Reading a nanobody interface with nitrogen regulatory protein P-II

The target, P-II from a Candidatus Manganitrophaceae bacterium: MMKCLTLIVAASAKRDLADRLRTIEVVEGFTILSCEGHRSETQHDAFLSVRDRVVGYVPRVRVDVILEDEEVKVVIKALKKSFFTDDEDRTRIGIWFVSDIQAFGEI

The starting nanobody: QVQLVETGGGLVQAGGSLRLSCAASGREFRYYARAWFRQAPGTEREFVALITYRGRTYYADSVKGRFVISRDNDKNMAYLQMNSLKSEDTAIYYCGASLVILLPDGSPEILEQYWGQGTQVTVSS

Backbone model:
């Protein structure tokens, strides 16, 4: 059945992620949305981390990839092996998650 | 775990033909490319052919025009038809399952590789 793989990464990684997705044969296409990531912040939390304020302010992109269920693991593994993971110098470049698609069709 | 089993090796005269088969277990590797590599005594294992899940094919220069790779995704099988065999084709042939990406120039990059036990092909003159 169809699934949606969603990746949310820093906007600076947009080109590299898009280029990598184009190398994966099962990926028929993907959609990129520009967005902002925000962290919950209170006045007492404002003095704890400049990094938290910067992360909450940094522009992000959301990338949605529509896949068949069996394709999801292949795409994730290919991304892990080929997208900034071969020397472990990347920390927390973003998140990904998979959602169920109840119905799917083309217009 | 992927298990890959080669069959069809044997002794054949130069100029002859041989067809290798490779059965894979594990449905998760349906989307992996299938490949053949070979190793002659005293040499390193060398690439022979690869076919992506959508059917794109790649061949080493030494076998182009003589070998044909194919696959049957429903049966989880890969095949190597070897024609016009030469003595230098003598080697152990290994079936592989390869996680690949396709670079902009169309060439495959192998990210992960699984191997079978190998089957001997011997070409006599």

The site on the target comprises a helical stretch around Arg20 and Thr23, a loop from Ile24 to Glu28, and a helical face from Glu70 to Ser82. Numbering is sequential along each chain, not by an antibody scheme. Structures and outcomes alike are computed predictions, not measurements.

Every substitution is in the nanobody, and its contact partners are target residues. Each mutant is built on and compared with the baseline, the best design so far.

Q: What's the predicted binding verdict on Tyr31→Asn, Tyr53→Phe and Glu112→Asn?

A: Unfavorable: much weaker, with no reliable pose. In the baseline, Tyr31 (CDR1) rests against Val26, Glu70, Glu71 and Val74, Tyr53 (CDR2) meets Val26, and Glu112 (CDR3) forms a salt bridge with Lys77. Losing a broad ring or a complementary charge could each be costly.

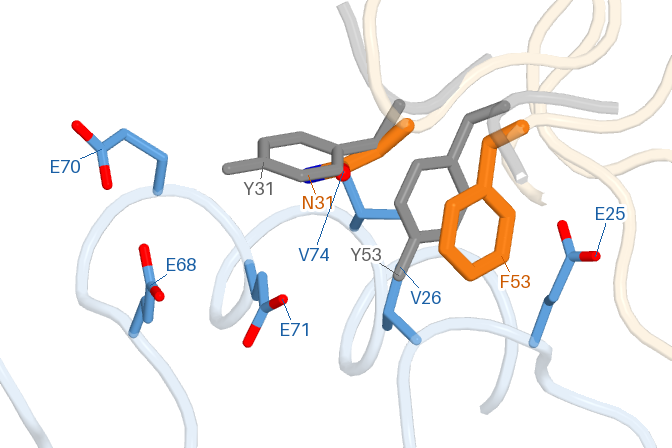
Tyr31→Asn and Tyr53→Phe overlaid on the baseline pose near target Val26, Glu70 and Val74, with old side chains gray, new ones orange and target residues blue. Throughout, dashed lines are the polar contacts of just the one model drawn; only those that persist from model to model count as bonds in the text.

Q: Is the Tyr53→Trp, Glu112→Arg mutant predicted to outperform the baseline?

A: No, it underperforms badly and cannot be confidently placed. Glu112 lies against Lys77 and Lys81, which would probably repel arginine. The larger ring beside Val26 may also contribute.

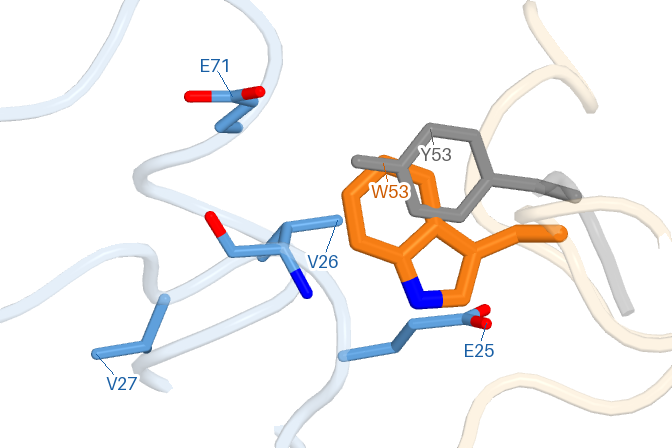
Tyr53→Trp overlaid on the baseline pose near target Glu25 and Val26.

Q: Are Leu99→Lys and Glu112→Asp expected to harm or help the complex?

A: They harm it greatly, leaving the pose uncertain. Leu99 in CDR3 leans on Lys77, so lysine would bring like charges together. Aspartate keeps the charge at 112 but may be too short to reach Lys77.

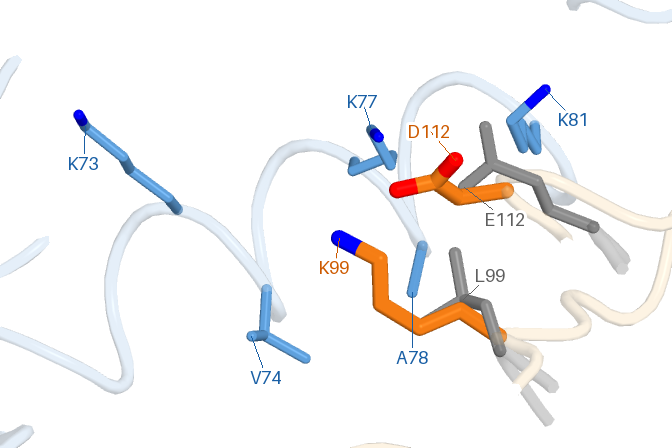
Leu99→Lys and Glu112→Asp overlaid on the baseline pose near target Lys77 and Lys81.

Q: Do Tyr32→Phe, Leu102→Tyr and Glu112→Lys make a better or worse predicted binder?

A: A far worse one, without a dependable pose. Phenylalanine lacks the hydroxyl for Tyr32's hydrogen bond to Lys77, and Lys112 reverses the charge facing that same lysine. Tyr102 also adds bulk where CDR3 meets Thr23 and Glu25. Any of these could be responsible.

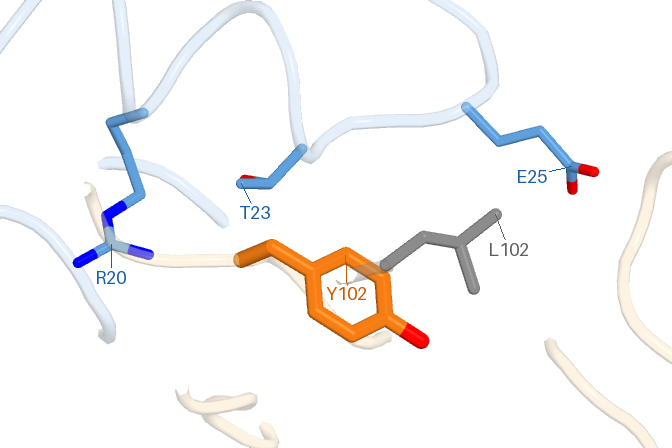
Leu102→Tyr overlaid on the baseline pose near target Thr23 and Glu25.

Q: In the model, do Thr52→Arg, Tyr53→Trp and Leu111→Lys tighten or loosen the complex?

A: They loosen it sharply, and no clear pose emerges. Thr52 in CDR2 hydrogen-bonds to Glu25, and arginine, though complementary in charge, may be too long there, especially beside tryptophan. In CDR3, Lys111 puts a charge where leucine nestles against Ala78, Lys81 and Ser82.

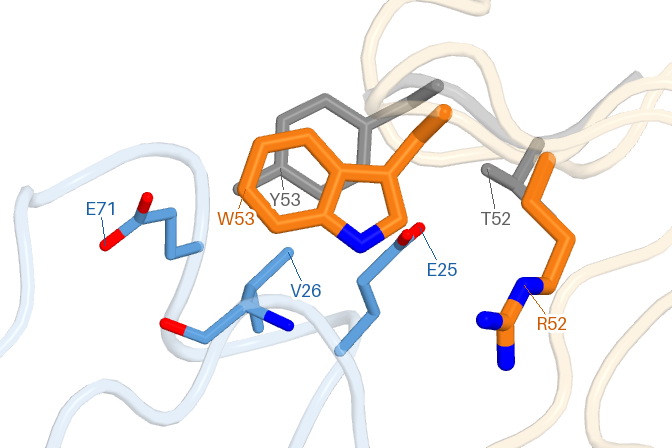
Thr52→Arg and Tyr53→Trp overlaid on the baseline pose near target Glu25 and Val26.

Q: What's the computed verdict on Tyr32→Thr and Tyr53→Ala?

A: Unfavorable: far weaker predicted binding, with no trustworthy placement. Threonine probably cannot reach Lys77 as Tyr32 does, and alanine offers Val26 little surface.

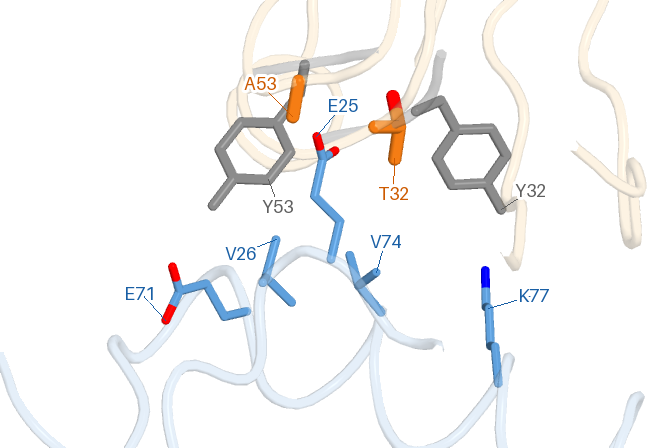
Tyr32→Thr and Tyr53→Ala near target Val26 and Lys77.

Q: Does the Arg54→Gly, Tyr114→Asp mutant outperform the baseline in the model?

A: No, they perform about alike, and the baseline stays. Arg54 in CDR2 lies along Glu25, hydrogen-bonds to its backbone and pairs with Glu28. Glycine offers only a hydrogen bond from its own backbone to Glu25. Asp114 in CDR3 gives up tyrosine's marginal contact with Lys77, while Glu112 gains a salt bridge to Lys81, which may offset the losses.

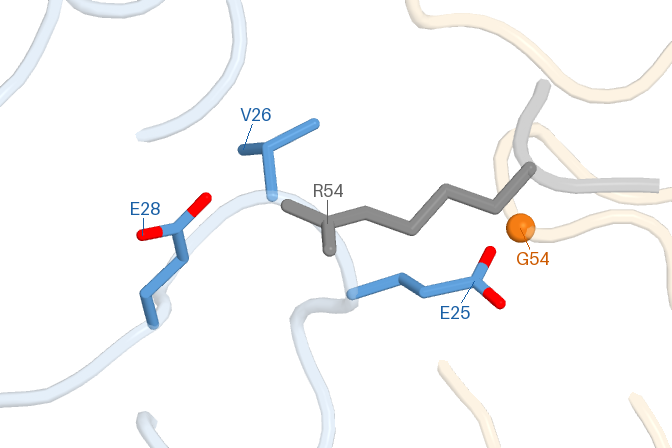
Arg54→Gly near target Glu25 and Glu28.

Q: Is Leu102→Ile predicted to be harmful or helpful?

A: Helpful, and this mutant becomes the baseline. Isoleucine keeps the backbone-to-backbone hydrogen bond with Thr23 but no longer lies against Glu25, and Tyr53 loses its contact with Val26. The contacts don't explain the gain. Branching close to the backbone might steady the loop.

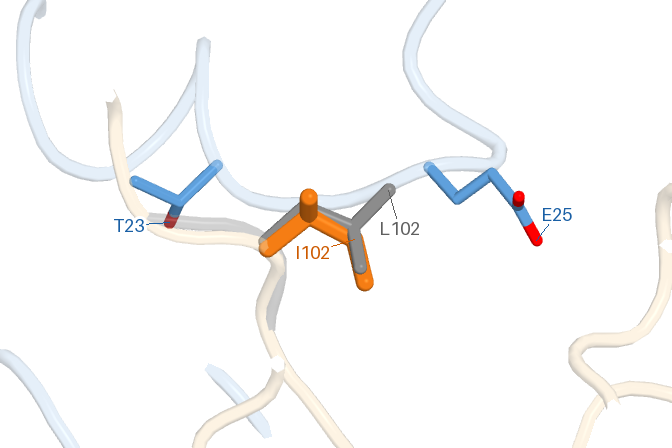
Leu102→Ile near target Thr23 and Glu25.

Q: Does Leu111→Tyr make a better or worse binder in the model?

A: A much worse one, whose position on the target is unresolved. As a lone substitution it is informative: the space against Ala78, Lys81 and Ser82 appears to suit leucine better than a large, polar-tipped ring.

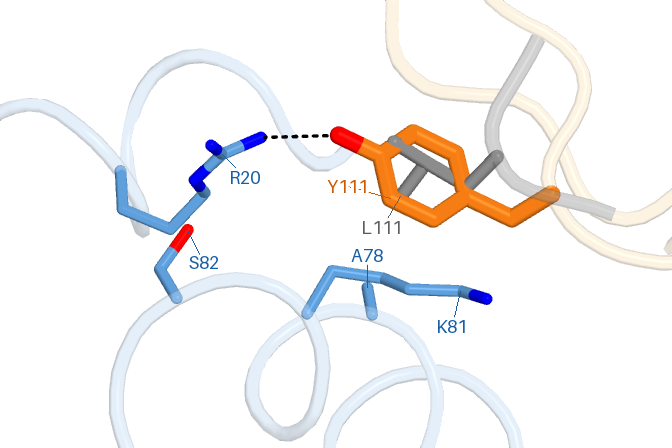
Leu111→Tyr near target Ala78, Lys81 and Ser82.

Q: Do Arg54→Lys, Ile101→Leu and Gly106→Lys tighten or loosen the modelled complex?

A: They tighten it, and all three enter the baseline. Lys54 preserves arginine's contacts with Glu25 and its salt bridge to Glu28. In CDR3, Leu101 touches Arg20 as well as Thr23, which isoleucine already met, while position 106 has no lasting contact before or after. Leucine's added reach is a plausible cause, but is not tested alone.

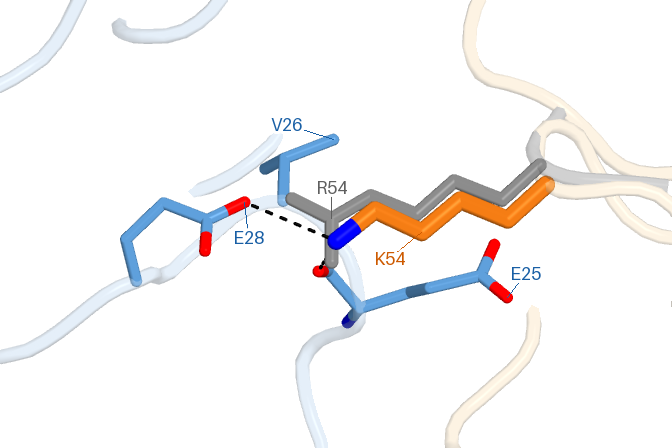
Arg54→Lys near target Glu25 and Glu28.

Q: What's the predicted verdict on Arg27→His, Leu99→Ile and Leu101→Ile?

A: Unfavorable: much weaker binding is expected. CDR1 loses the salt bridge from Arg27 to Glu70, Ile101 loses Arg20, and Tyr31 leaves Val74. Yet Ile99 spreads from Lys77 onto Val74 and Ala78, Tyr31 gains a hydrogen bond to Glu68, and Tyr114 gains one to Lys77. New contacts do not guarantee improvement.

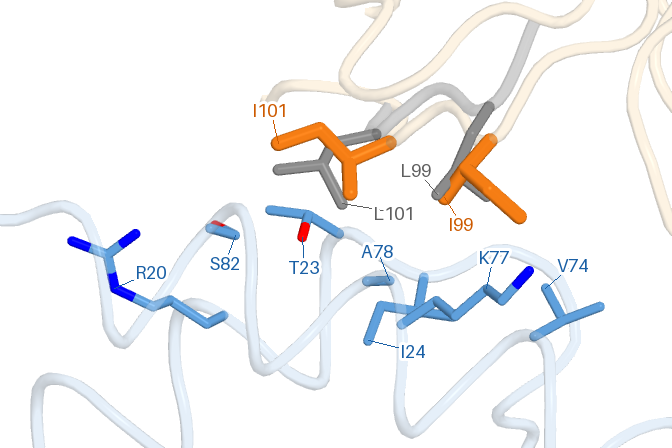
Leu99→Ile and Leu101→Ile near target Arg20, Thr23, Val74 and Lys77.

Q: Is the Tyr31→Lys, Leu101→Ser, Leu111→Glu mutant expected to outperform the baseline?

A: No, it falls far behind and has no settled pose. Lys31 would face Glu70 and Glu71, and Glu111 would face Lys81, but charge matching probably cannot replace the fit of a ring and a leucine. Ser101 also offers less surface to Arg20 and Thr23.

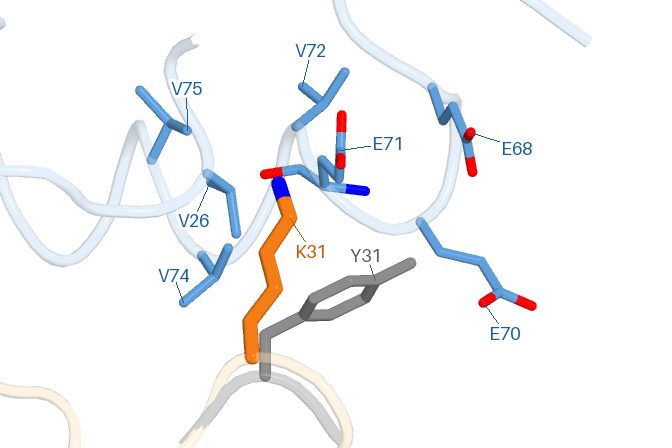
Tyr31→Lys overlaid on the baseline pose near target Val26, Glu70, Glu71 and Val74.

Q: Is Leu111→Trp harmful or helpful to the computed complex?

A: Very harmful, with no convincing pose. Tryptophan is hydrophobic, so hydrophobicity alone seems insufficient beside Ala78, Lys81 and Ser82. As with tyrosine, size or shape is the likely problem.

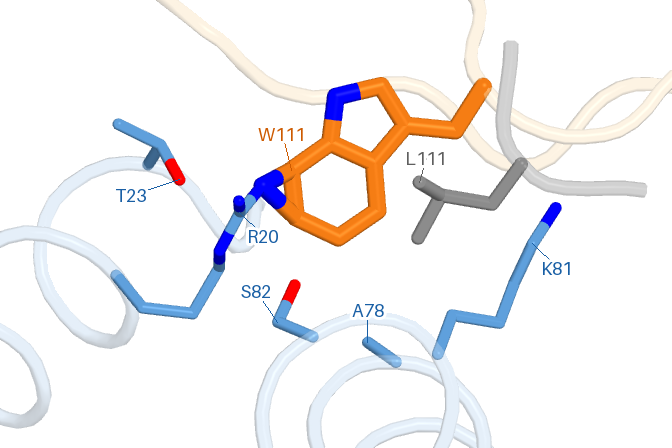
Leu111→Trp near target Ala78, Lys81 and Ser82.

Q: Do Leu101→Ile and Leu111→Glu give a better or worse predicted binder?

A: A far worse one, which the model cannot place reliably. Earlier baselines hold their pose with Ile101 against Thr23, so suspicion falls mainly on Glu111, which brings a charge to the nonpolar contact with Ala78.

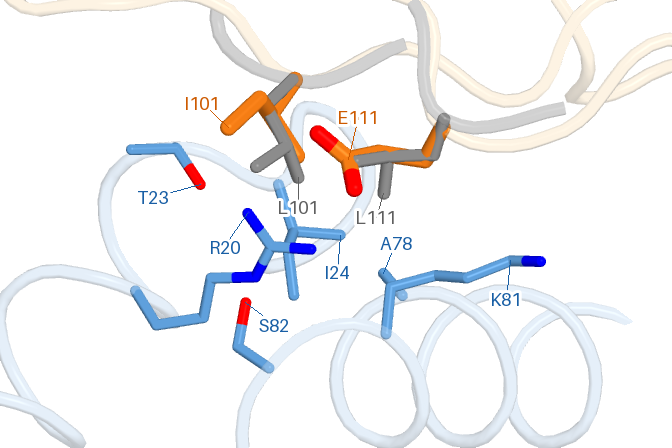
Leu101→Ile and Leu111→Glu near target Arg20, Thr23, Ala78 and Lys81.

Q: In the model, does Pro104→Phe tighten or loosen the complex?

A: It loosens it greatly, leaving the pose in doubt. Pro104 only grazes Thr23, so contacts explain little. Proline's rigid backbone may hold CDR3 in shape, or phenylalanine may not fit.

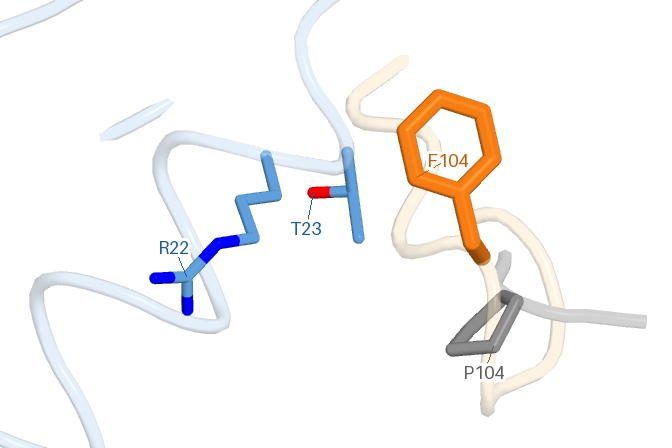
Pro104→Phe overlaid on the baseline pose near target Arg22 and Thr23.

Q: What's the modelled verdict on Lys54→His and Ile102→Ser?

A: Unfavorable: far weaker predicted binding. His54 keeps the Glu25 contacts but trades the Glu28 salt bridge for a hydrogen bond, and Ser102 keeps the backbone bond to Thr23. These modest changes hardly explain the drop. Since the Gly54 mutant copes without that salt bridge, serine may be the culprit, perhaps by relaxing the loop.

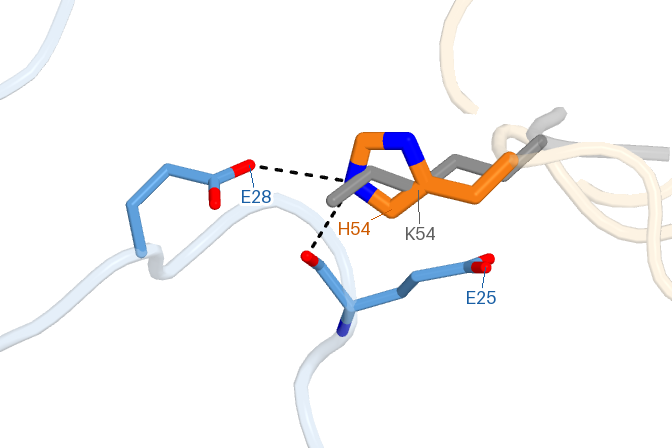
Lys54→His near target Glu25 and Glu28.

Q: Is the Tyr53→Ser, Ile102→Phe mutant predicted to outperform the baseline?

A: No, it underperforms severely and lacks a credible pose. Both positions use backbone hydrogen bonds, 53 to Glu25 and 102 to Thr23. The new residues could in principle make these too, so their side chains may disturb how the loops sit.

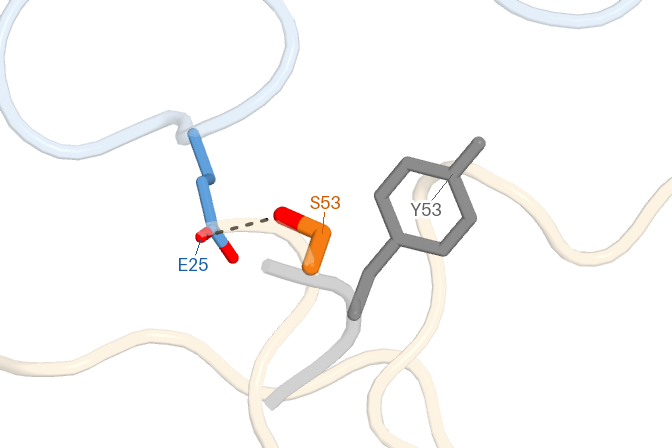
Tyr53→Ser near target Glu25.

Q: Are Phe29→Tyr and Leu103→Tyr expected to be harmful or helpful?

A: Helpful, and both join the baseline. Leu103 in CDR3 only brushes Thr23, whereas tyrosine rests on it and hydrogen-bonds to Arg20. In CDR1, position 29 goes from no stable contact to a faint one with Lys77. Tyr103 looks the likelier contributor, though neither is tested separately.

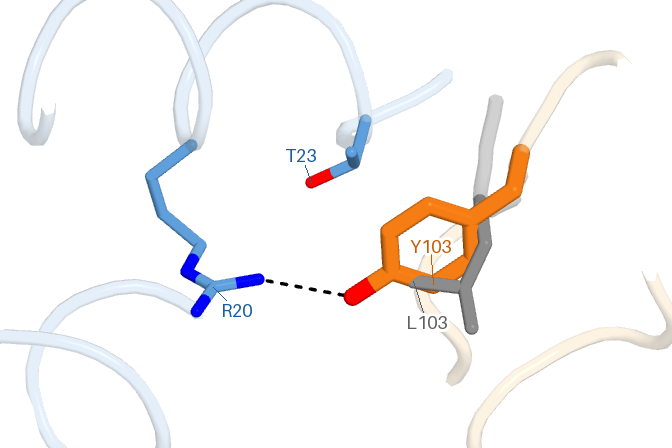
Leu103→Tyr near target Arg20 and Thr23.

The best design overall carries Phe29→Tyr, Arg54→Lys, Ile101→Leu, Leu102→Ile, Leu103→Tyr and Gly106→Lys. It has a confidently modelled interface and is predicted to bind far better than the start.

Its sequence: QVQLVETGGGLVQAGGSLRLSCAASGREYRYYARAWFRQAPGTEREFVALITYKGRTYYADSVKGRFVISRDNDKNMAYLQMNSLKSEDTAIYYCGASLVLIYPDKSPEILEQYWGQGTQVTVSS

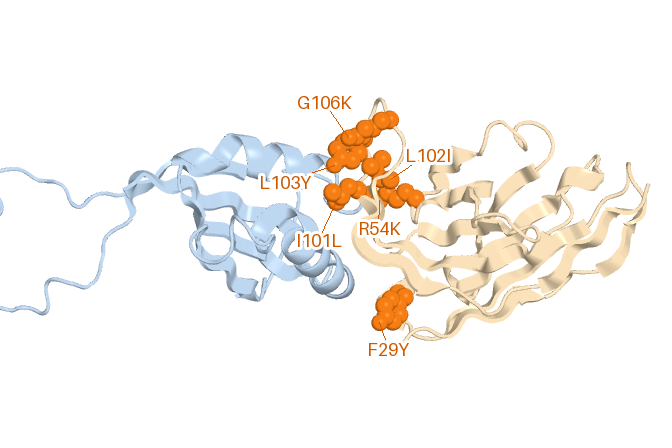
The whole final complex, with the target pale blue, the nanobody pale orange and side chains that differ from the start as orange spheres.

What does this target want from a binder? Along its helical face, the predictions favor Leu111 against Ala78, Lys81 and Ser82, Leu99 against Lys77 and Ala78, and a long acidic side chain, Glu112, paired with Lys77. CDR1 supplies Tyr31 across Val26, Glu70, Glu71 and Val74, Tyr32 hydrogen-bonded to Lys77, and Arg30 paired with Glu70.

At the target's Arg20 and Thr23, they favor Leu101, a branched Ile102 with its backbone bond, and a hydrogen-bonding ring, Tyr103. At Glu25 they favor small, polar Thr52 and the backbone bonds of Tyr53 and Lys54. The salt bridge from Lys54 to Glu28 fits but may be dispensable.

The clearest things to avoid, each seen with a lone substitution, are large rings at 111 and phenylalanine in place of Pro104. The predictions also disfavor charge at 111 and replacing Tyr31, Tyr32, Tyr53 or Glu112, although that evidence comes only from combined substitutions.